The target is a TerB family tellurite resistance protein from the PVC group.

Target sequence: MTISELTHKQLVGLVALLEAVVMADKTVSLPEQDVLSTVVAAVGEEMYRALLEDADNRFENLEALKRYLTEISDQGAREVIYGTVWEEAVASPSVNHQESELLAWLASTWAITV

Starting binder: PPNLSPREALRNPHLLPPSPDAPERLARYKAFKRPMLRYVAAALAGDEAVLDVLRDAAEREEDPDIRRMYELSYNVFAFILAAQQ

Backbone model:
């Protein structure tokens, strides 16, 4: 399953998670930009902007995002989203406890298996 | 271009690299991604040995970028295992 096969709901979840991870850093390095560019290439710039706007309008806080994410039940979608967000977090040159805790919560909540 | 602020990167997709497919960078991510997902599954099963594997891998890794990936993974999996107690 690839990013381009995700539904709109699943893509909003992906983009919101990427936003949370990227906003936790002071700057966004080239490796981190590469992961974002992969997502933009998969959905197109126009759709990406719409997804980001939708996510901004839906999620006032992290708790709202977490509630939304529990409603994403497709295992293939969960694994694609988790893997993409993980690549973004790992691309950072520094360890961030907020990102680590978010990834741990997500893996536990979605029962990620490979 | 050099580093972007979080808002610049998120809100200006036209500033992002046009092709994120540098062969060496892609090969590095692929080599790391598959083992990492297996470690997630082990941690969810409560296998505390995964922390030892990640610590040993980090100590042996000569590439500082890949070592940092193991260190971040150690932290993530420590959170997962702690939440199961």
């Amino acid at each position: 399953m690839t990013i381009s096969e995700l539904t709109h709901k699943q893509l909003v979840g992906l983009v919101a998670l990427l936003e949370a991870v990227v906003m936790a850093d002071k700057t966004v390095s080239l490796p981190e930009q590469d992961v974002l560019s992969t997502v933009v290439a998969a959905v197109g710039e126009e759709m990406y902007r719409a997804l980001l706007e939708d996510a901004d309008n839906r999620f006032e806080n992290l708790e709202a995002l977490k509630r939304y994410l529990t409603e994403i039940s497709d295992q293939g979608a969960r694994e694609v989203i988790y893997g993409t967000v993980w690549e973004e977090a790992v691309a950072s040159p520094s360890v961030n406890h907020q990102e680590s805790e978010l990834l741990a919560w997500l893996a536990s909540t979605w029962a990620i298996t490979v | 271009p050099p580093n972007l602020s979080p808002r610049e990167a998120l809100r200006n997709p036209h500033l992002l690299p046009p092709s994120p497919d540098a062969p060496e960078r892609l090969a590095r991510y692929k080599a790391f991604k598959r083992p990492m997902l297996r470690y997630v599954a082990a941690a969810l099963a409560g296998d505390e040995a995964v922390l030892d594997v990640l610590r040993d891998a980090a100590e042996r890794e000569e590439d500082p970028d890949i070592r940092r990936m193991y260190e971040l993974s150690y932290n993530v999996f420590a959170f997962i295992l702690a939440a199961q107690q």

All structures and binding changes described here were computed by a model that assesses predicted interfaces, and none was measured.

The first round made two substitutions in the starting binder, P20→N and R68→L. P20, in a loop, only grazed the target's D34, while R68, on helix 4, lay against the target's P93 and hydrogen-bonded to its backbone. The pair was predicted to diminish binding, and the starting design remained the baseline. The model could not place the variant reliably. Leucine's side chain cannot donate a hydrogen bond, which may have mattered, though losing the proline could also have loosened the loop.

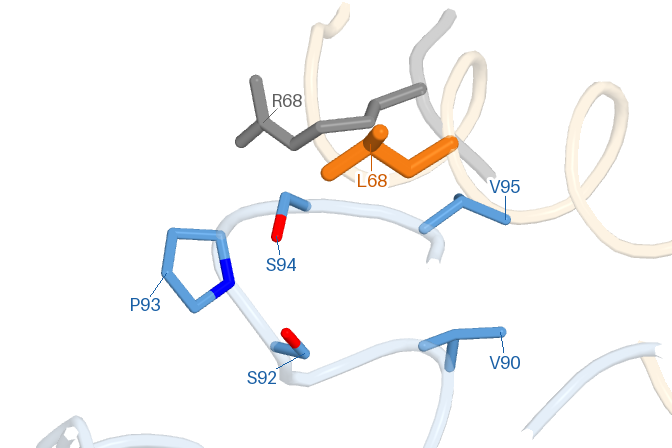
R68→L near target residues V90, S92 and P93, with the old side chain in gray, the new one in orange and the target's residues in blue. Throughout, dashed lines are the polar contacts of just the one model drawn; the text follows the consensus of the predictions, so the two can differ.

Round 2 combined V40→I and L72→H. The binder's V40, on helix 2, brushed the target's A107 and I112, and L72, on helix 4, rested against the target's A89 and V90. These changes were predicted to be deleterious and were dropped. No dependable complex emerged. A polar histidine plausibly suited that small hydrophobic patch poorly, although the bulkier isoleucine may have contributed.

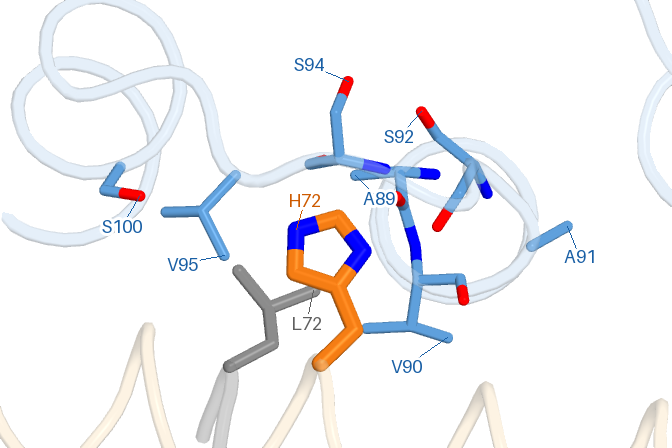
L72→H beside target residues A89, V90 and V95.

Next came L4→M and L10→G. In the binder's opening loop, L4 touched the target's Q33 and shared a backbone hydrogen bond with V28. L10, on helix 1, nestled among the target's E19, V22, M23 and L36, with a backbone hydrogen bond to Y48. The model predicted diminished binding, so the baseline stood. The variant's position on the target was uncertain. Glycine would leave the pocket empty and tends to destabilize helices, making it the likelier cause.

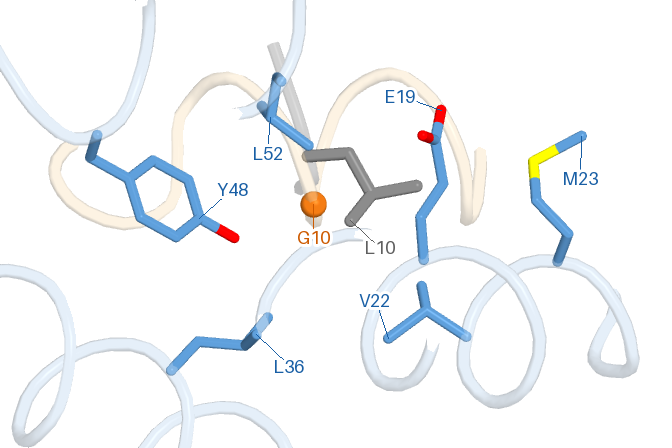
L10→G among target residues E19, V22, M23, L36 and Y48.

Round 4 tried L10→F in the same pocket, along with A41→L at a helix 2 position with no stable target contact. The combination was predicted to be neutral and was not kept. F10 retained the leucine's contacts and also reached the target's L18 and L52, while L41 stayed out of the interface. Elsewhere, some contacts formed and others disappeared, including those of the binder's L4. The pocket apparently had room for a larger hydrophobic group without rewarding it.

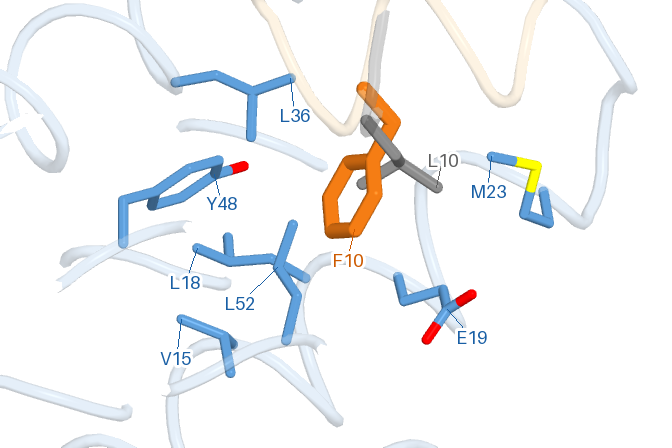
L10→F with target residues L18, E19, M23, L36 and L52.

In round 5, the substitutions were A9→N and L44→F. A9, on helix 1, leaned on the target's V28, and L44, on helix 2, met the target's S108 and I112. Together they were predicted to boost binding, and the variant became the baseline. N9 stayed against V28, while F44 lay on A107 and S108. The binder also shifted: its R7 formed salt bridges with the target's E19 and D56, its L10 reached L52, and its L4 let go. A broad ring may cover those small target side chains better than leucine, but either substitution could have driven the rearrangement.

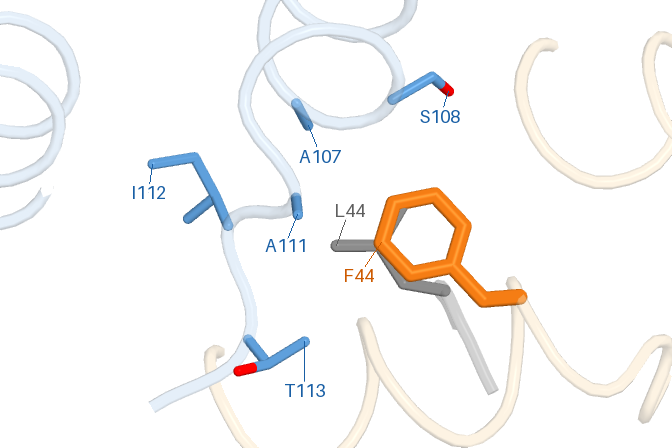
L44→F next to target residues A107, S108 and I112.

Round 6 altered helix 2 with R25→I and K30→R. R25 touched the target's P31 and formed a salt bridge with D34, while K30 paired with the target's E87. The prediction was for diminished binding, and both were discarded. I25 barely reached P31, and R30 held no lasting contact despite keeping the positive charge. Losing both salt bridges probably explained the decline.

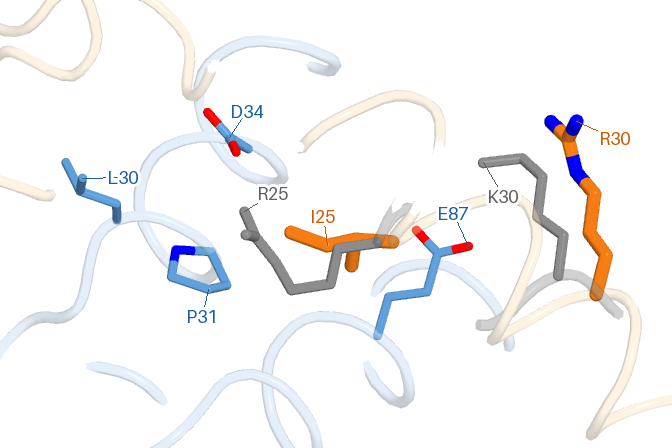
R25→I and K30→R with target residues P31, D34 and E87.

P17→F and F79→H followed. The binder's loop residue P17 skimmed the target's L30, and F79, on helix 4, lay across the target's S100, E101 and A104. This pairing was predicted to be severely damaging and was set aside. The model found no convincing arrangement for the complex. Histidine offers a smaller, more polar ring that may have covered the target helix poorly, but replacing a rigid proline could also have reshaped the loop.

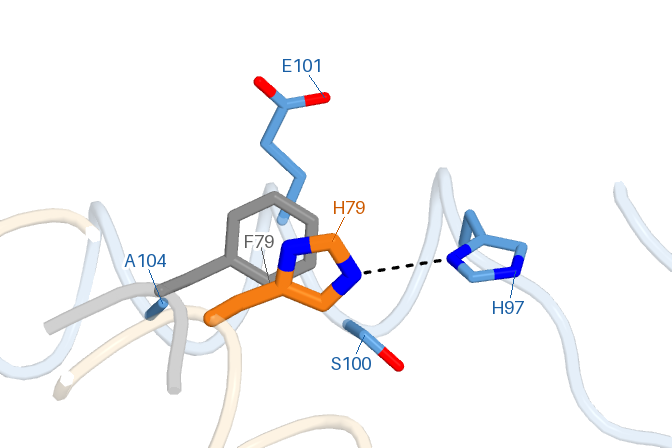
F79→H facing target residues H97, S100, E101 and A104.

Round 8 paired N12→A with F79→L. N12, in the loop after helix 1, hydrogen-bonded to the target's R49, and F79 still covered S100, E101 and A104. Binding was predicted to diminish sharply, leaving the baseline unchanged. Without a reliable structure, the cause was unclear. Alanine gave up a hydrogen-bonding side chain, and leucine kept the hydrophobic character but lost the flat aromatic face.

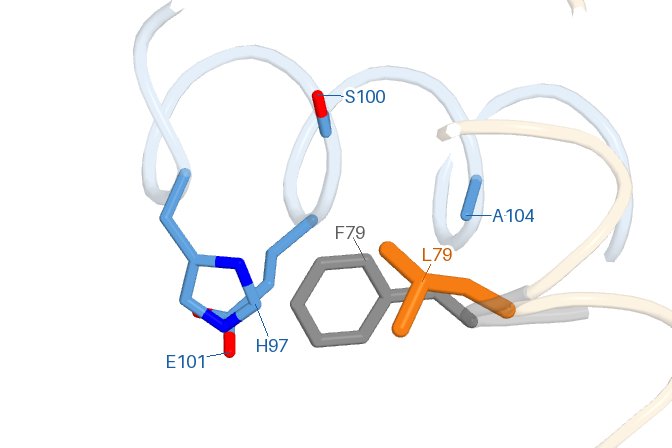
F79→L alongside target residues H97, S100, E101 and A104.

Round 9 brought R25→L and F79→Y, replacing the arginine paired with the target's D34 and the ring over its S100, E101 and A104. The two were predicted to be strongly deleterious and were not retained. The binder had no well-defined placement. Tyrosine adds only a hydroxyl, which might have been awkward to accommodate, but leucine could not preserve the salt bridge, so the ring change was not necessarily responsible.

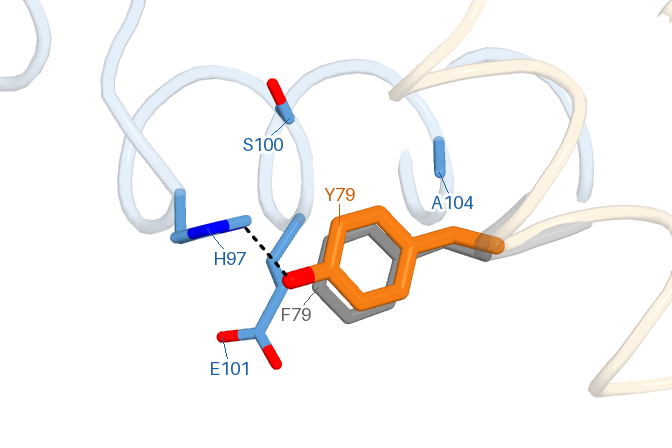
F79→Y near target residues H97, S100, E101 and A104.

In round 10, R11→A accompanied N75→D. R11, on helix 1, formed salt bridges with the target's E53 and D56, touched L52 and made a backbone hydrogen bond to R49. N75, on helix 4, lightly met the target's V95, H97 and S100. A large drop in binding was predicted, and the baseline held. No trustworthy complex was obtained. Both substitutions made the binder more negative, which probably suited this acidic target surface badly.

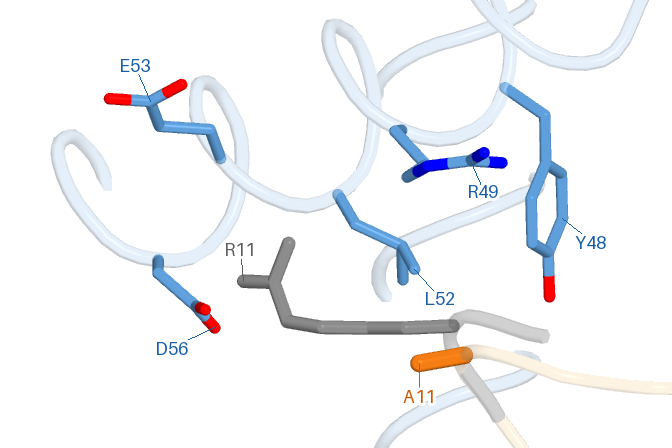
R11→A with target residues R49, L52, E53 and D56.

Round 11 introduced F32→Y and F79→M. F32, on helix 2, made only glancing contact with the target's W86, while F79 sat over S100, E101 and A104. The changes were predicted to be highly damaging and were abandoned. The model again failed to settle on a binding arrangement. Flexible methionine may have been a poor stand-in for a rigid ring. The recurring losses suggested a preference for phenylalanine at 79, though every replacement had come with a second substitution.

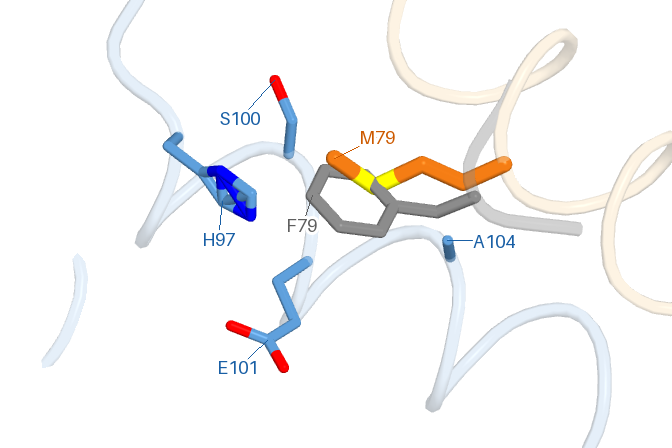
F79→M opposite target residues H97, S100, E101 and A104.

S19→Y and Y29→E made up round 12. The binder's S19, in a loop, hydrogen-bonded to the target's D34, and Y29, on helix 2, pressed against the target's E87 and V90. The model predicted greatly diminished binding, so neither went forward. The docking was unresolved. Tyrosine may have been too large for the serine's place, while glutamate removed an aromatic surface and would have put a negative charge near E87.

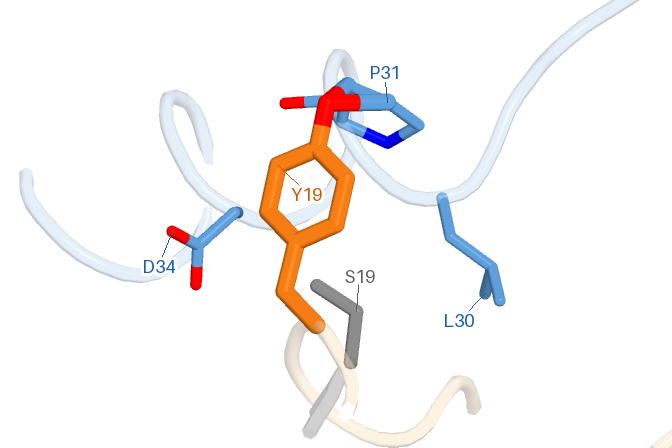
S19→Y beside target residues L30, P31 and D34.

Round 13 tested F44→N and E71→L. F44 covered the target's A107 and S108, and E71, on helix 4, just reached the target's V95. This combination was predicted to be deleterious and was dropped. N44 only brushed A107, S108 and I112, and L71 had no persistent contact. The binder's L72 also lost the target's L103, although its P6 and M36 gained contacts. The small polar side chain seemed unable to replace the ring's coverage, consistent with a role for F44 in round 5.

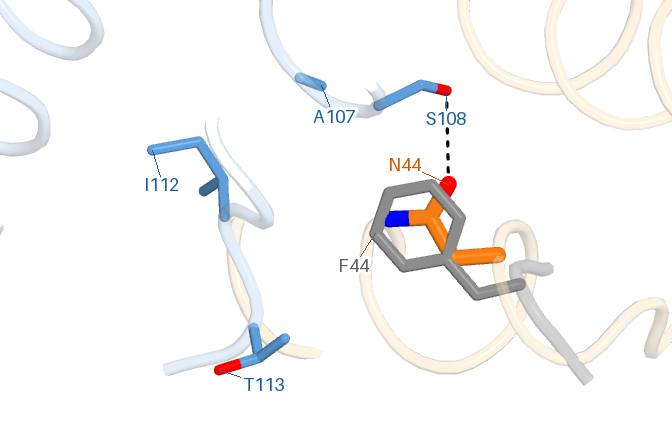
F44→N near target residues A107, S108 and I112.

Round 14 changed helix 4 through S73→D and I80→F. S73 lay against the target's W86, and I80 against its A104. Both were rejected after being predicted, together, to be very damaging. The variant could not be positioned with confidence. Burying a charge beside tryptophan could have been costly, and phenylalanine may have crowded the close approach to A104.

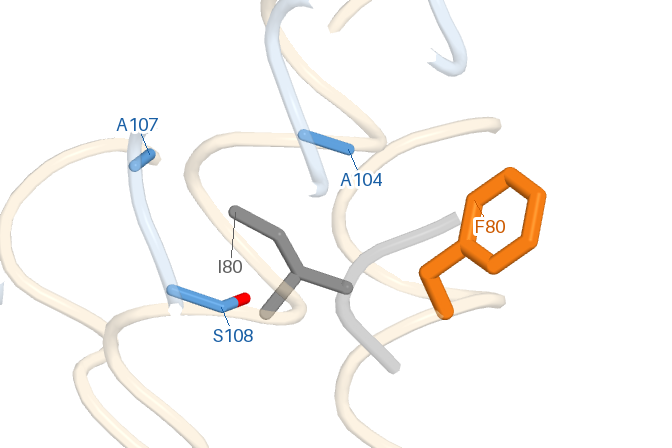
I80→F, overlaid on the baseline's pose, with target residues A104, A107 and S108.

In round 15, M36→H was joined by R68→K. M36, on helix 2, had no steady partner in this baseline, and R68 now hydrogen-bonded to the backbone of the target's V90. The pair was predicted to boost binding substantially and became the new baseline. H36 hydrogen-bonded to the target's Y82 and lay against both Y82 and W86. K68 bonded to the backbones of V90 and S92 and touched V95. The binder's P6, L26 and Y29 also gained contacts, while its R11 lost the salt bridge to E53. Histidine's polar ring seemed well matched to the aromatic pair, and lysine's compact tip to the backbone carbonyls, but their contributions could not be separated.

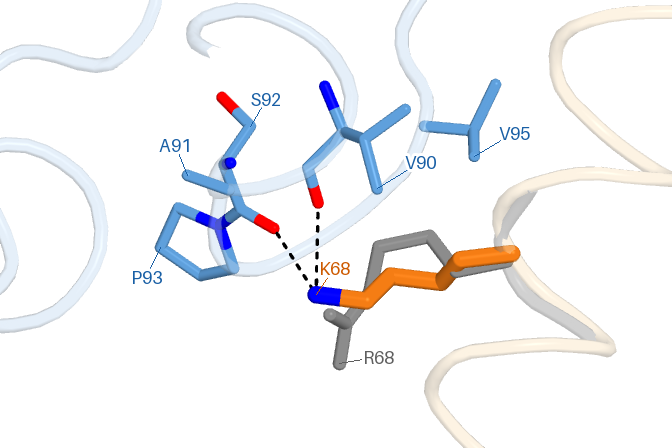
R68→K with target residues V90, S92 and V95.

Round 16 applied H14→V and H36→R. The binder's loop residue H14 rested on the target's S37, V40 and E45, while H36 engaged Y82 and W86. The substitutions were predicted to diminish binding and were not adopted. V14 only skimmed Q33, S37 and E45, and R36 found no stable partner. Some contacts appeared elsewhere, but the binder's Y29 lost its backbone hydrogen bond to W86. Valine was probably too short, and arginine, like methionine before it, apparently could not reproduce histidine's fit.

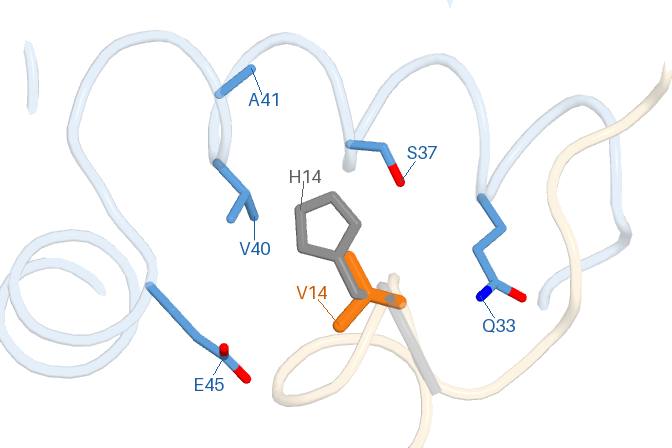
H14→V near target residues Q33, S37, V40 and E45.

Round 17 combined F44→Y and L72→N. F44 now spanned the target's A107, S108, A111 and T113, and L72 was surrounded by the target's W86, A89, V90, V95, S100 and L103. The result was predicted to be strongly deleterious, and the baseline was kept. No credible complex was found. As with histidine earlier, a polar residue at 72 probably fitted the largely hydrophobic pocket badly, though the added hydroxyl at 44 could not be cleared of blame.

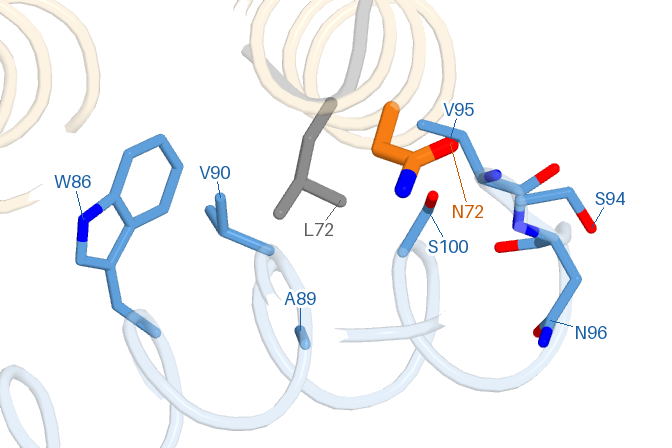
L72→N, overlaid on the baseline's pose, among target residues W86, A89, V90, V95 and S100.

The best design overall came from round 15 and carried A9→N, M36→H, L44→F and R68→K. Its interface was modelled with confidence, and it was predicted to bind far better than the starting design.

Final binder: PPNLSPRENLRNPHLLPPSPDAPERLARYKAFKRPHLRYVAAAFAGDEAVLDVLRDAAEREEDPDIRKMYELSYNVFAFILAAQQ

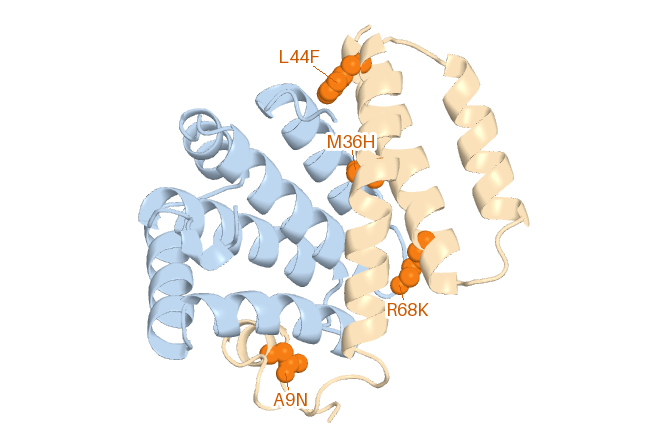
The whole final complex, with the target in pale blue, the binder in pale orange and side chains that differ from the start as orange spheres.

For this target, the predictions favored hydrophobic side chains at several anchor points. Binder position 10 suited leucine or phenylalanine near the target's V22, L36 and L52, and position 72 suited leucine beside W86, V90 and L103. Phenylalanine was favored at 44, over the target's A107 and S108, and at 79, over S100, E101 and A104. Position 29 kept its tyrosine against the target's V90, and 80 its isoleucine against A104.

Around these anchors, the predictions favored well-placed polar groups: histidine at binder position 36 for the target's Y82 and W86, lysine at 68 for the backbone of V90 and S92, and N9, N12, H14 and S19 along the helix 1 region and its following loop. Positive side chains at 7, 11, 25 and 30 complemented the target's acidic surface.

The changes to avoid, by these predictions, were emptying the pocket at 10, putting polar residues at 72, replacing the rings at 36, 44 or 79, adding bulk at 19 or 80, and removing positive charges or adding negative ones near the target's acidic residues. Because every round changed two positions, each of these preferences remains an inference from paired substitutions.